User: My target is ketosteroid isomerase from Mesorhizobium, and my binder is an 88-residue minibinder.

Target: MCEASPDLPELYAENTSVVHPFDPLKRPELVGREALRRHFGAMKGTPTIRLEPTNIHVHETADPEVIVAEFSYAGHVIESGEAVSYPCIFVMRVRNGEIVESRDYVDHVGSAEARGMLSDLMEKIRQKRLTSSANAG

Starting design: DEDDERERFRRLIEAMERFQDRLEEFRRRRDDGEEVSDEDRRELRRELLDLLKRVSTDDPRVIIILKLLFMMYMQFFSDDDDDDRRRR

Structure prediction before any mutation:
């Protein structure tokens, strides 16, 4: 076994499904462990902020496979030291010790603001609206 | 058994808190100008791996905590190949 350490995609089933229902850009569902590996790999670059989950509340549901976690990402911008915080909720289905589905409700605007990417996000949203209006018109 | 599950979950929460404290300690050292070596990063990875090996579970509560731990680890651990600034 050459892989000595597990990584985040290994927590998910091979045929898992991850969506971000609050994504203002409506990016597509991530299907399968390999799509997640690419997704999480893209997040590894040089960090501009340091965040950790805080105020974690885990809620069981009537379905023993389904769990809800409420938390905030909290920390600071590395360069300036400015405090940042934004909320998240994960709703997950776990089967046989693996995540088979996850709905990741993320504060995408708060995340973009914390990362200095708010203007970029707003421009992408504007371009999407302009394209939609031109097609409707 | 509920009591065994509660105790296992409690120990996982404590382990998560200790791991967070370790990350914060490394962050403070880095912010104070101390070098955080590749060996330090590998040590943190080994600690996370050892924690994961001790926690064998189908319990969704454990899985979500592990997900959050991995997310903290990934944010700390850089995969940026642009490291020429430290080559002296």
């Amino acid at each position: 076994m050459c892989e000595a350490s597990p990584d985040l995609p290994e927590l998910y089933a091979e045929n898992t499904s991850v969506v971000h229902p609050f994504d203002p850009l409506k990016r597509p569902e991530l299907v399968g462990r390999e799509a997640l590996r690419r997704h999480f790999g893209a997040m590894k670059g040089t960090p501009t902020i340091r965040l950790e989950p805080t105020n974690i509340h885990v809620h069981e549901t009537a379905d023993p496979e389904v769990i809800v976690a409420e938390f905030s990402y909290a920390g600071h911008v590395i360069e300036s030291g400015e405090a940042v915080s934004y909320p998240c909720i994960f709703v997950m289905r776990v089967r046989n010790g693996e995540i088979v589905e996850s709905r990741d409700y993320v504060d995408h605007v708060g995340s973009a603001e914390a990362r200095g990417m708010l203007s970029d996000l707003m421009e992408k949203i504007r371009q999407k609206r302009l394209t939609s209006s031109a097609n409707a018109g | 058994d509920e009591d065994d599950e509660r105790e296992r979950f409690r120990r996982l929460i404590e382990a998560m808190e200790r791991f967070q404290d370790r990350l914060e300690e490394f962050r403070r050292r880095r912010d104070d100008g101390e070098e955080v070596s590749d060996e330090d990063r590998r040590e943190l990875r080994r600690e996370l791996l050892d924690l994961l090996k001790r926690v064998s579970t189908d319990d969704p509560r454990v899985i979500i905590i592990l997900k959050l731990l991995f997310m903290m680890y990934m944010q700390f651990f850089s995969d940026d190949d642009d490291d020429d600034r430290r080559r002296r």

How does the design sit?

Advisor: Its third helix supplies most of the interface. Binder Ile63, Ile64 and Leu68 lie against hydrophobic residues on the target's strands, while Lys67 forms a salt bridge with target Asp104. Helix 1 runs past target Arg50 and Glu52, and helix 2 meets target Pro6. All structures here are modeled, and the binding effects drawn from them are estimates that no experiment has tested.

User: What happens in the first round, with R45V, P60K, R61P and F77P?

Advisor: Binder Arg45 touches target Ser5, Pro60 rests on target Ile67 and Val94, Arg61 pairs with target Glu60, and Phe77 has no steady partner. The variant underperforms in silico, with no reliable placement. Losing a salt bridge and putting prolines into helix 3 could both contribute.

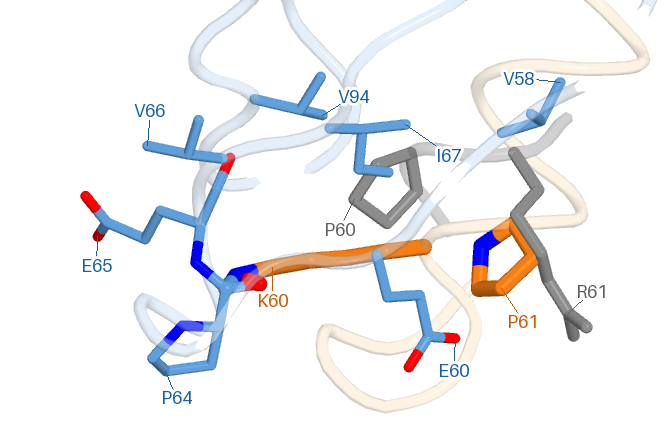
R61P and P60K near target Glu60, Ile67 and Val94, with old side chains gray, new ones orange and target residues blue. Dashes in these pictures mark polar contacts in a single prediction; the text follows the consensus of the predictions, so the two can differ.

User: What about R27H, P60W, L68Y and M71F?

Advisor: Besides replacing Pro60, this alters binder Arg27, paired with target Glu52, and binder Leu68 and Met71, both against target Phe90. The set is predicted to weaken binding, and its pose is uncertain. The new aromatic rings may crowd the interface.

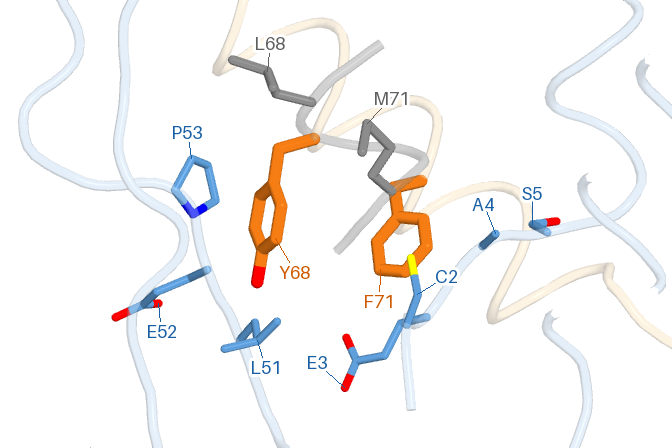
L68Y and M71F, shown with target Leu51, Glu52 and Pro53.

User: And T57P alone?

Advisor: Binder Thr57, in the loop before helix 3, only grazes target Gly97. Proline underperforms in silico and leaves the docking unclear. With so little contact to lose, a restricted loop backbone is a plausible cause.

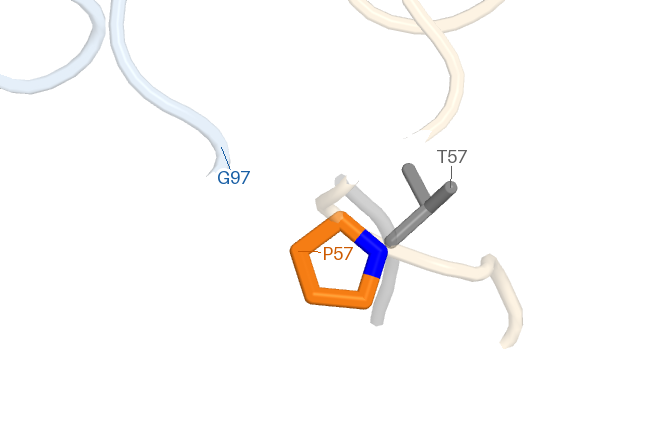
T57P beside target Gly97.

User: How do L52F and F77I fare?

Advisor: Binder Leu52, on helix 2, leans on target Pro6, while Phe77 lacks a lasting contact. Predicted binding is essentially unchanged, so the starting design remains the incumbent. Phe52 brushes target Leu11, Ile77 stays free, and binder Asp79 gains a salt bridge to target Arg50 without net benefit.

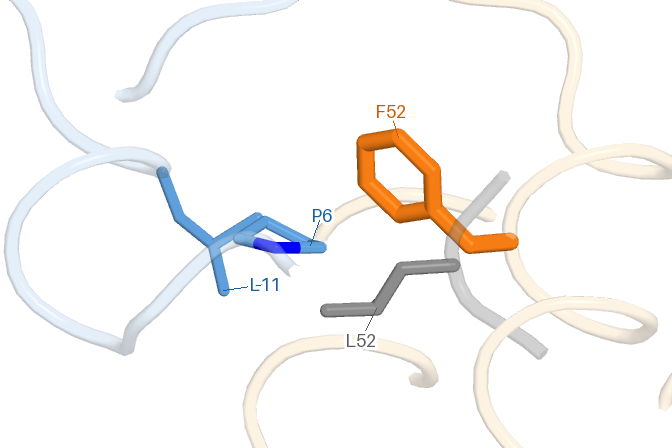
L52F with target Pro6 and Leu11.

User: What do E24R, M71I, D79E and D83R do?

Advisor: Binder Glu24 faces the like charge of target Glu52, and Met71 contacts target Tyr73 and Phe90. Asp79 skims target Lys44, and Asp83 has no steady partner. This round outperforms in silico and becomes the incumbent. Arg24 forms a salt bridge with target Glu52, Ile71 keeps target Phe90, Glu79 reaches target Pro47, and Arg83 remains free. Turning repulsion into attraction is a likely contributor, though no substitution is isolated.

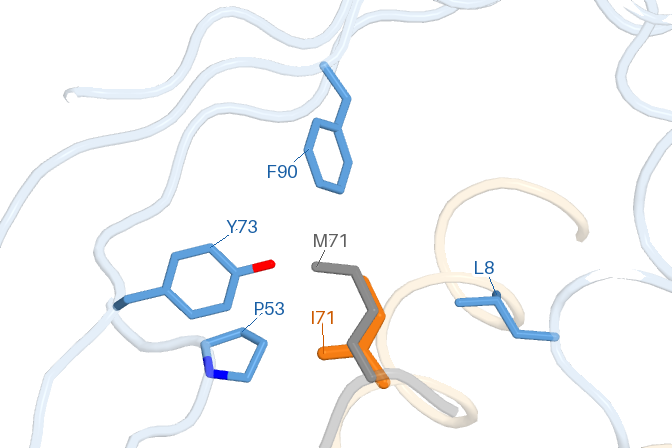
M71I among target Leu8, Tyr73 and Phe90.

User: What about Q75M on that design?

Advisor: Binder Gln75, on helix 3, lightly touches target Leu51, Glu52 and Tyr73. Methionine is predicted to strengthen binding and is carried forward. It settles against target Leu51 and Tyr73, which probably suit a flexible nonpolar chain better than an amide. Binder Arg27 also gains a hydrogen bond to the backbone of target Leu51.

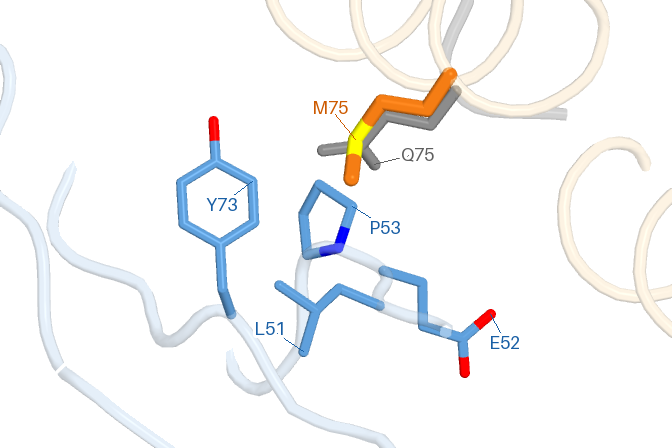
Q75M with target Leu51 and Tyr73.

User: And I63L, F70M, M75K and D82N?

Advisor: Binder Ile63 contacts target Val94, Gly97 and Ile99, and Phe70 covers target Pro6, Asp7, Leu8 and Leu11. Met75 holds the patch just described, and Asp82 meets target Thr46 and Pro47. Together the substitutions are predicted to destabilize the complex. Leu63 and Met70 keep similar neighbors, but Asn82 retains little contact, and Lys75 loses the nonpolar packing and sits near target Arg115. That repulsion may be part of the cost.

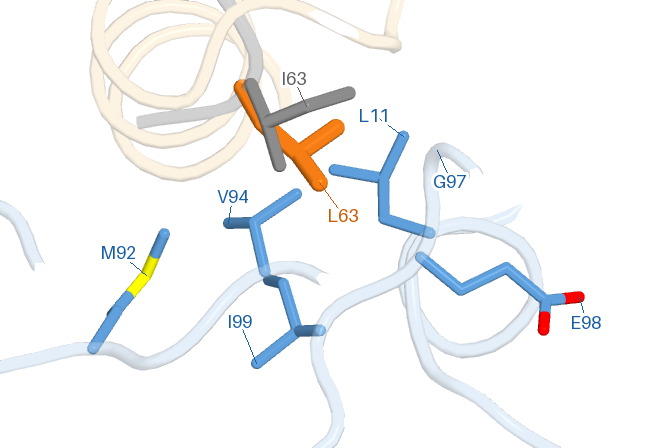
I63L among target Leu11, Val94 and Ile99.

User: What does E79Q do?

Advisor: Binder Glu79 lies against target Pro47 and Arg50. The amide is predicted to weaken binding. Gln79 makes no lasting contact, and helix 1 loses its hydrogen bonds to the target backbone. Since the two side chains are similar in size, the negative charge near target Arg50 probably matters.

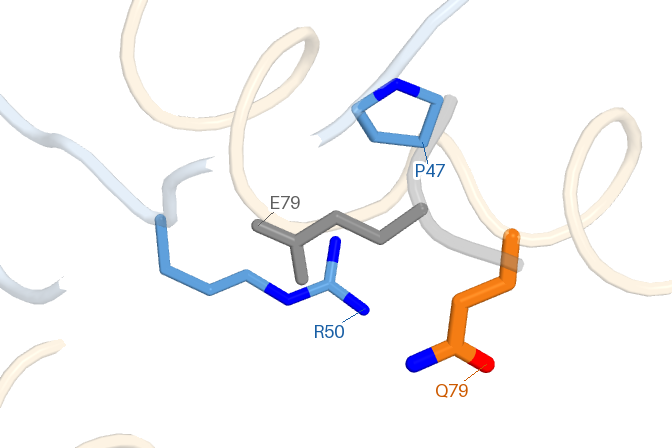
E79Q with target Pro47 and Arg50.

User: How about K67S and F70V?

Advisor: Binder Lys67 hydrogen-bonds to target Tyr12 and Ser102 and pairs with target Asp104, while Phe70 covers the patch around target Leu8. This round underperforms badly in silico, yielding no dependable pose. Serine is probably too short for that polar network, and valine offers less surface, but their effects cannot be separated.

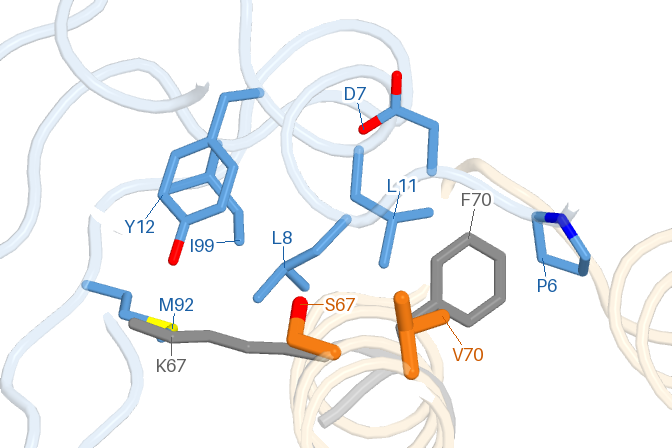
K67S and F70V with target Leu8, Leu11, Tyr12 and Met92.

User: And L49F with Y73V?

Advisor: Binder Leu49 and binder Tyr73 both rest on target Pro6. The variant ties with the incumbent in silico and is not kept. Phe49 only grazes that proline, and Val73 has no steady partner. The contacts do not explain why these losses are tolerated.

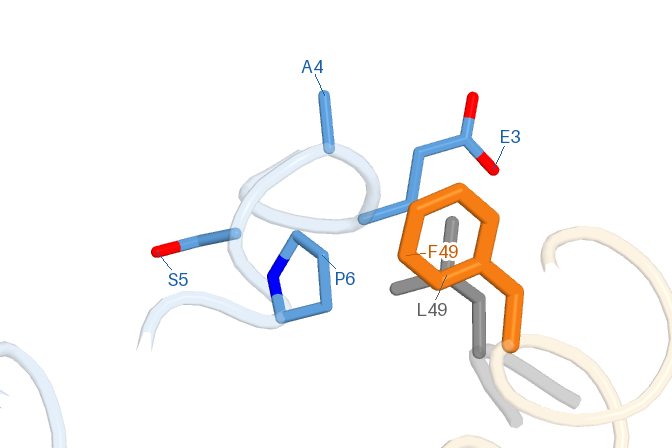
L49F beside target Ser5 and Pro6.

User: What comes of R30M, L49I, D82M and R86F?

Advisor: Binder Arg30 sits near the like-charged target Arg50, Leu49 on target Pro6, and Asp82 on target Thr46 and Pro47. Arg86 brushes that threonine. The combination is predicted to weaken binding. Met30 removes a repulsion and Ile49 contacts target Ser5 and Pro6, but Met82 and Phe86 hardly engage. A looser hold at the binder's tail may outweigh any gain.

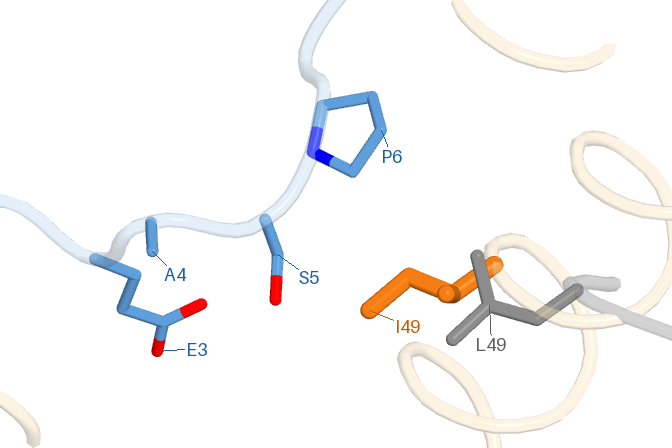
L49I beside target Ser5 and Pro6.

User: What about F9M, L68A, S78G and R86Y?

Advisor: Binder Leu68 nestles among target Pro53, Ile56, Phe71 and Phe90. Phe9 touches target Val58, Ser78 meets target Lys44, and Arg86 skims target Thr46. These substitutions are predicted to destabilize the complex severely, and no trustworthy placement emerges. Alanine may leave a hydrophobic cavity, and glycine may loosen helix 3.

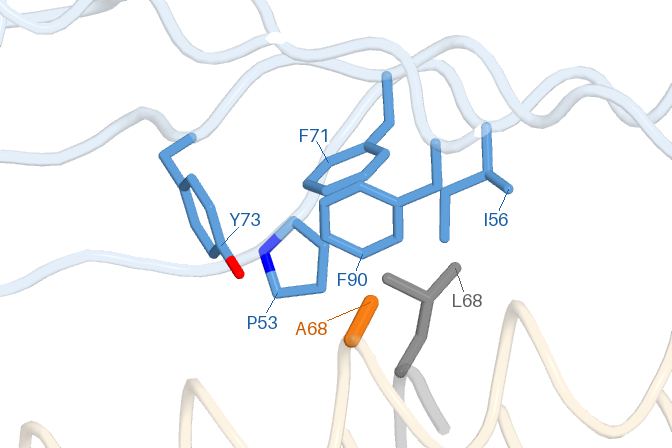
L68A among target Pro53, Ile56, Phe71 and Phe90.

User: And L48F, R61K, M72K and E79A?

Advisor: Binder Leu48 has no steady partner, Arg61 pairs with target Glu60 and touches target Ile67, Met72 meets target Pro53, and Glu79 meets target Pro47 and Arg50. In silico, the set underperforms. Phe48 stays free, Lys61 keeps the salt bridge, and Lys72 hydrogen-bonds to the backbone of target Pro53. However, Ala79 scarcely reaches its neighbors and binder Arg24 loses its salt bridge, either of which could contribute.

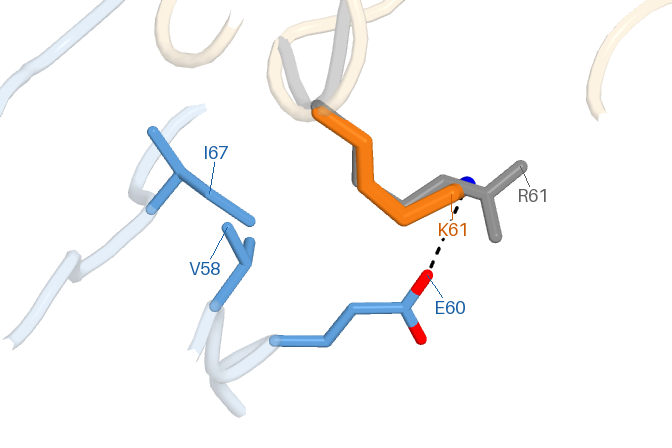
R61K with target Val58, Glu60 and Ile67.

User: What if E79A comes with D58E instead?

Advisor: Binder Asp58, in a loop, brushes target Asn96 and Gly97, while Glu79 again starts against target Pro47 and Arg50. This pair is also predicted to weaken binding. Glu58 stays peripheral, and Ala79 merely skims target Lys44. Alongside E79Q, this suggests that binder position 79 benefits from an acid.

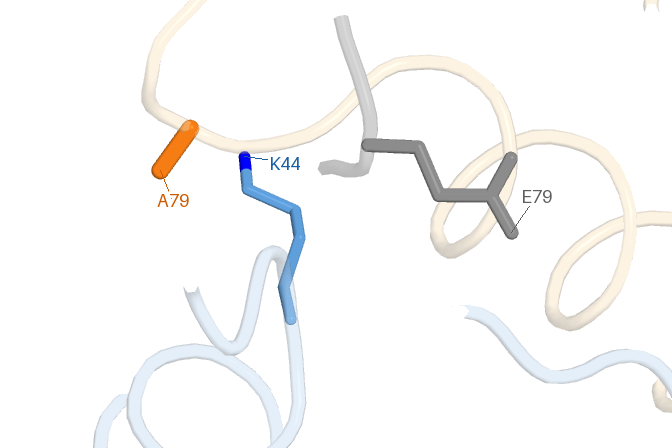
E79A near target Lys44, with the old binder overlaid on the new pose.

User: How do I63K and L66I fare?

Advisor: Binder Ile63 sits against target Val94, Gly97 and Ile99, and Leu66 against target Leu11. The variant underperforms by a wide margin in silico, with its pose unresolved. Burying a charge among nonpolar groups is a likely cost, although the branching of Ile66 could also matter.

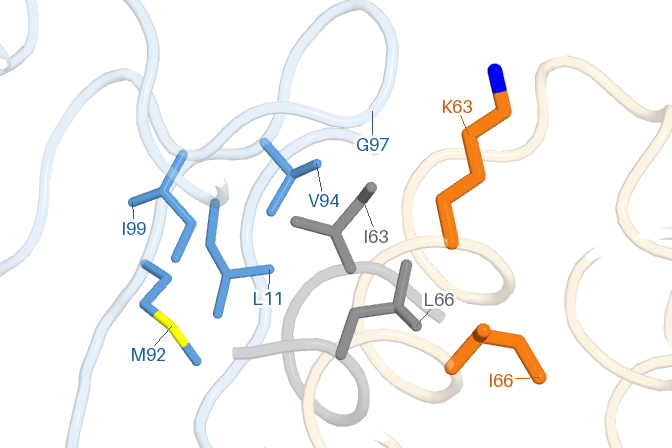
I63K and L66I with target Leu11, Val94 and Ile99.

User: What about R27N, L49K, I64F and S78N?

Advisor: Binder Arg27 bonds to the backbone of target Leu51 but lies near the positive target Arg50. Leu49 touches target Pro6, Ile64 fits among target Val58, Ala69 and Met92, and Ser78 meets target Lys44. The set is predicted to weaken binding greatly. The binder shifts, with Phe64 reaching target Phe90 as binder Leu68 and Ile71 lose it. Asn27 rests on target Arg50, while Lys49 and Asn78 make only glancing contacts. Either the bulky ring or the new lysine could be responsible.

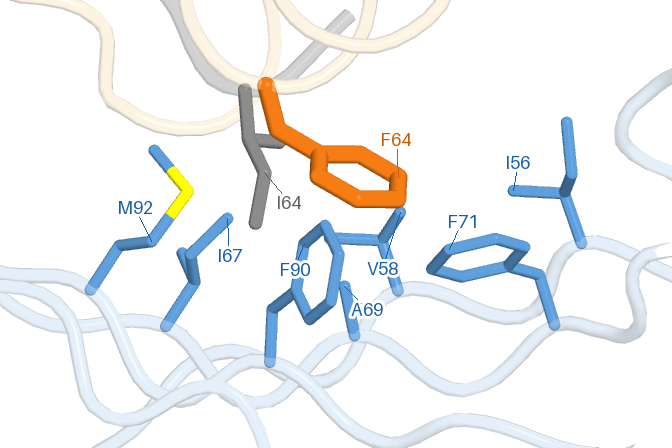
I64F among target Val58, Ala69, Phe90 and Met92.

User: And just R27N and S78N?

Advisor: Binder Arg27 again starts beside target Arg50 and Leu51, and Ser78 against target Lys44. This pair is predicted to stabilize the complex and becomes the incumbent. Asn27 lies against target Arg50, Asn78 adds a hydrogen bond to the backbone of target Met43, and binder Asp31 gains one to target His76. Both reduced repulsion and the added bonds may help.

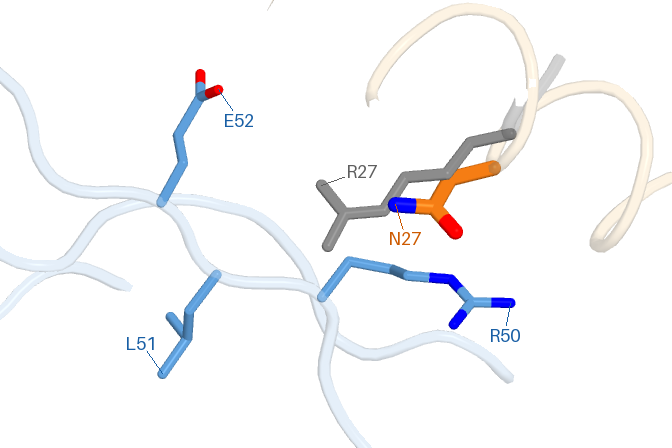
R27N with target Arg50, Leu51 and Glu52.

User: What does L49K do on that background?

Advisor: Binder Leu49 still rests on target Pro6. Lysine is predicted to destabilize the complex sharply. It only brushes target Asp7, binder Arg45 loses target Pro6, and helix 1 gives up contacts with target Pro53 and Ile56. The proline ring seems to need a nonpolar neighbor here. This substitution could therefore explain the earlier result with I64F, leaving that phenylalanine's own effect unknown.

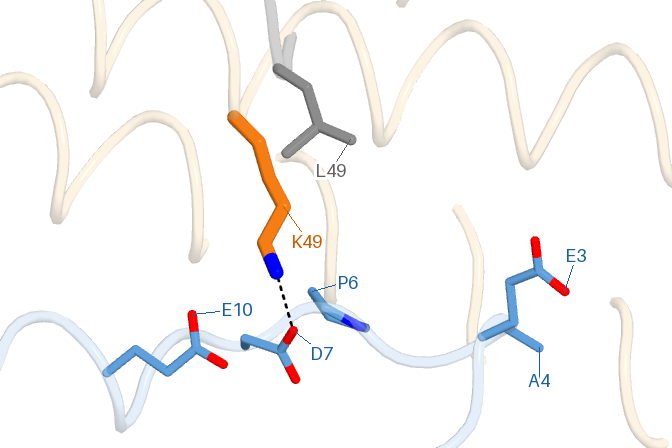
L49K near target Pro6 and Asp7.

User: Which design is best overall?

Advisor: The one carrying E24R, R27N, M71I, Q75M, S78N, D79E and D83R. It far outperforms the start in silico, and its interface is predicted with confidence.

Final design: DEDDERERFRRLIEAMERFQDRLREFNRRRDDGEEVSDEDRRELRRELLDLLKRVSTDDPRVIIILKLLFIMYMMFFNEDDDRDRRRR

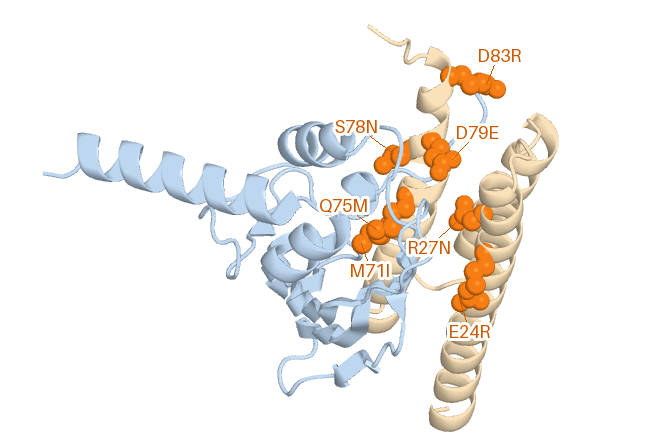
The whole final complex, with the target pale blue, the binder pale orange and side chains that differ from the start as orange spheres.

User: What does this target want from a binder?

Advisor: The predictions favor a nonpolar face on helix 3, made of binder Ile63, Ile64, Leu68, Phe70, Ile71 and Met75, surrounding a Lys67 that reaches target Tyr12, Ser102 and Asp104. Much of that evidence comes from grouped substitutions. Single substitutions support methionine at binder position 75 against target Leu51 and Tyr73, an acid at 79 near target Arg50, and a nonpolar residue at 49 beside target Pro6.

At the rim, they favor complementary polar groups: binder Arg24 opposite target Glu52, neutral Asn27 beside target Arg50, and Asn78 at the backbone of target Met43. They disfavor proline at binder position 57, designs that shrink the central side chains at 67, 68 and 70, and designs that put lysine on the nonpolar contacts at 49, 63 or 75.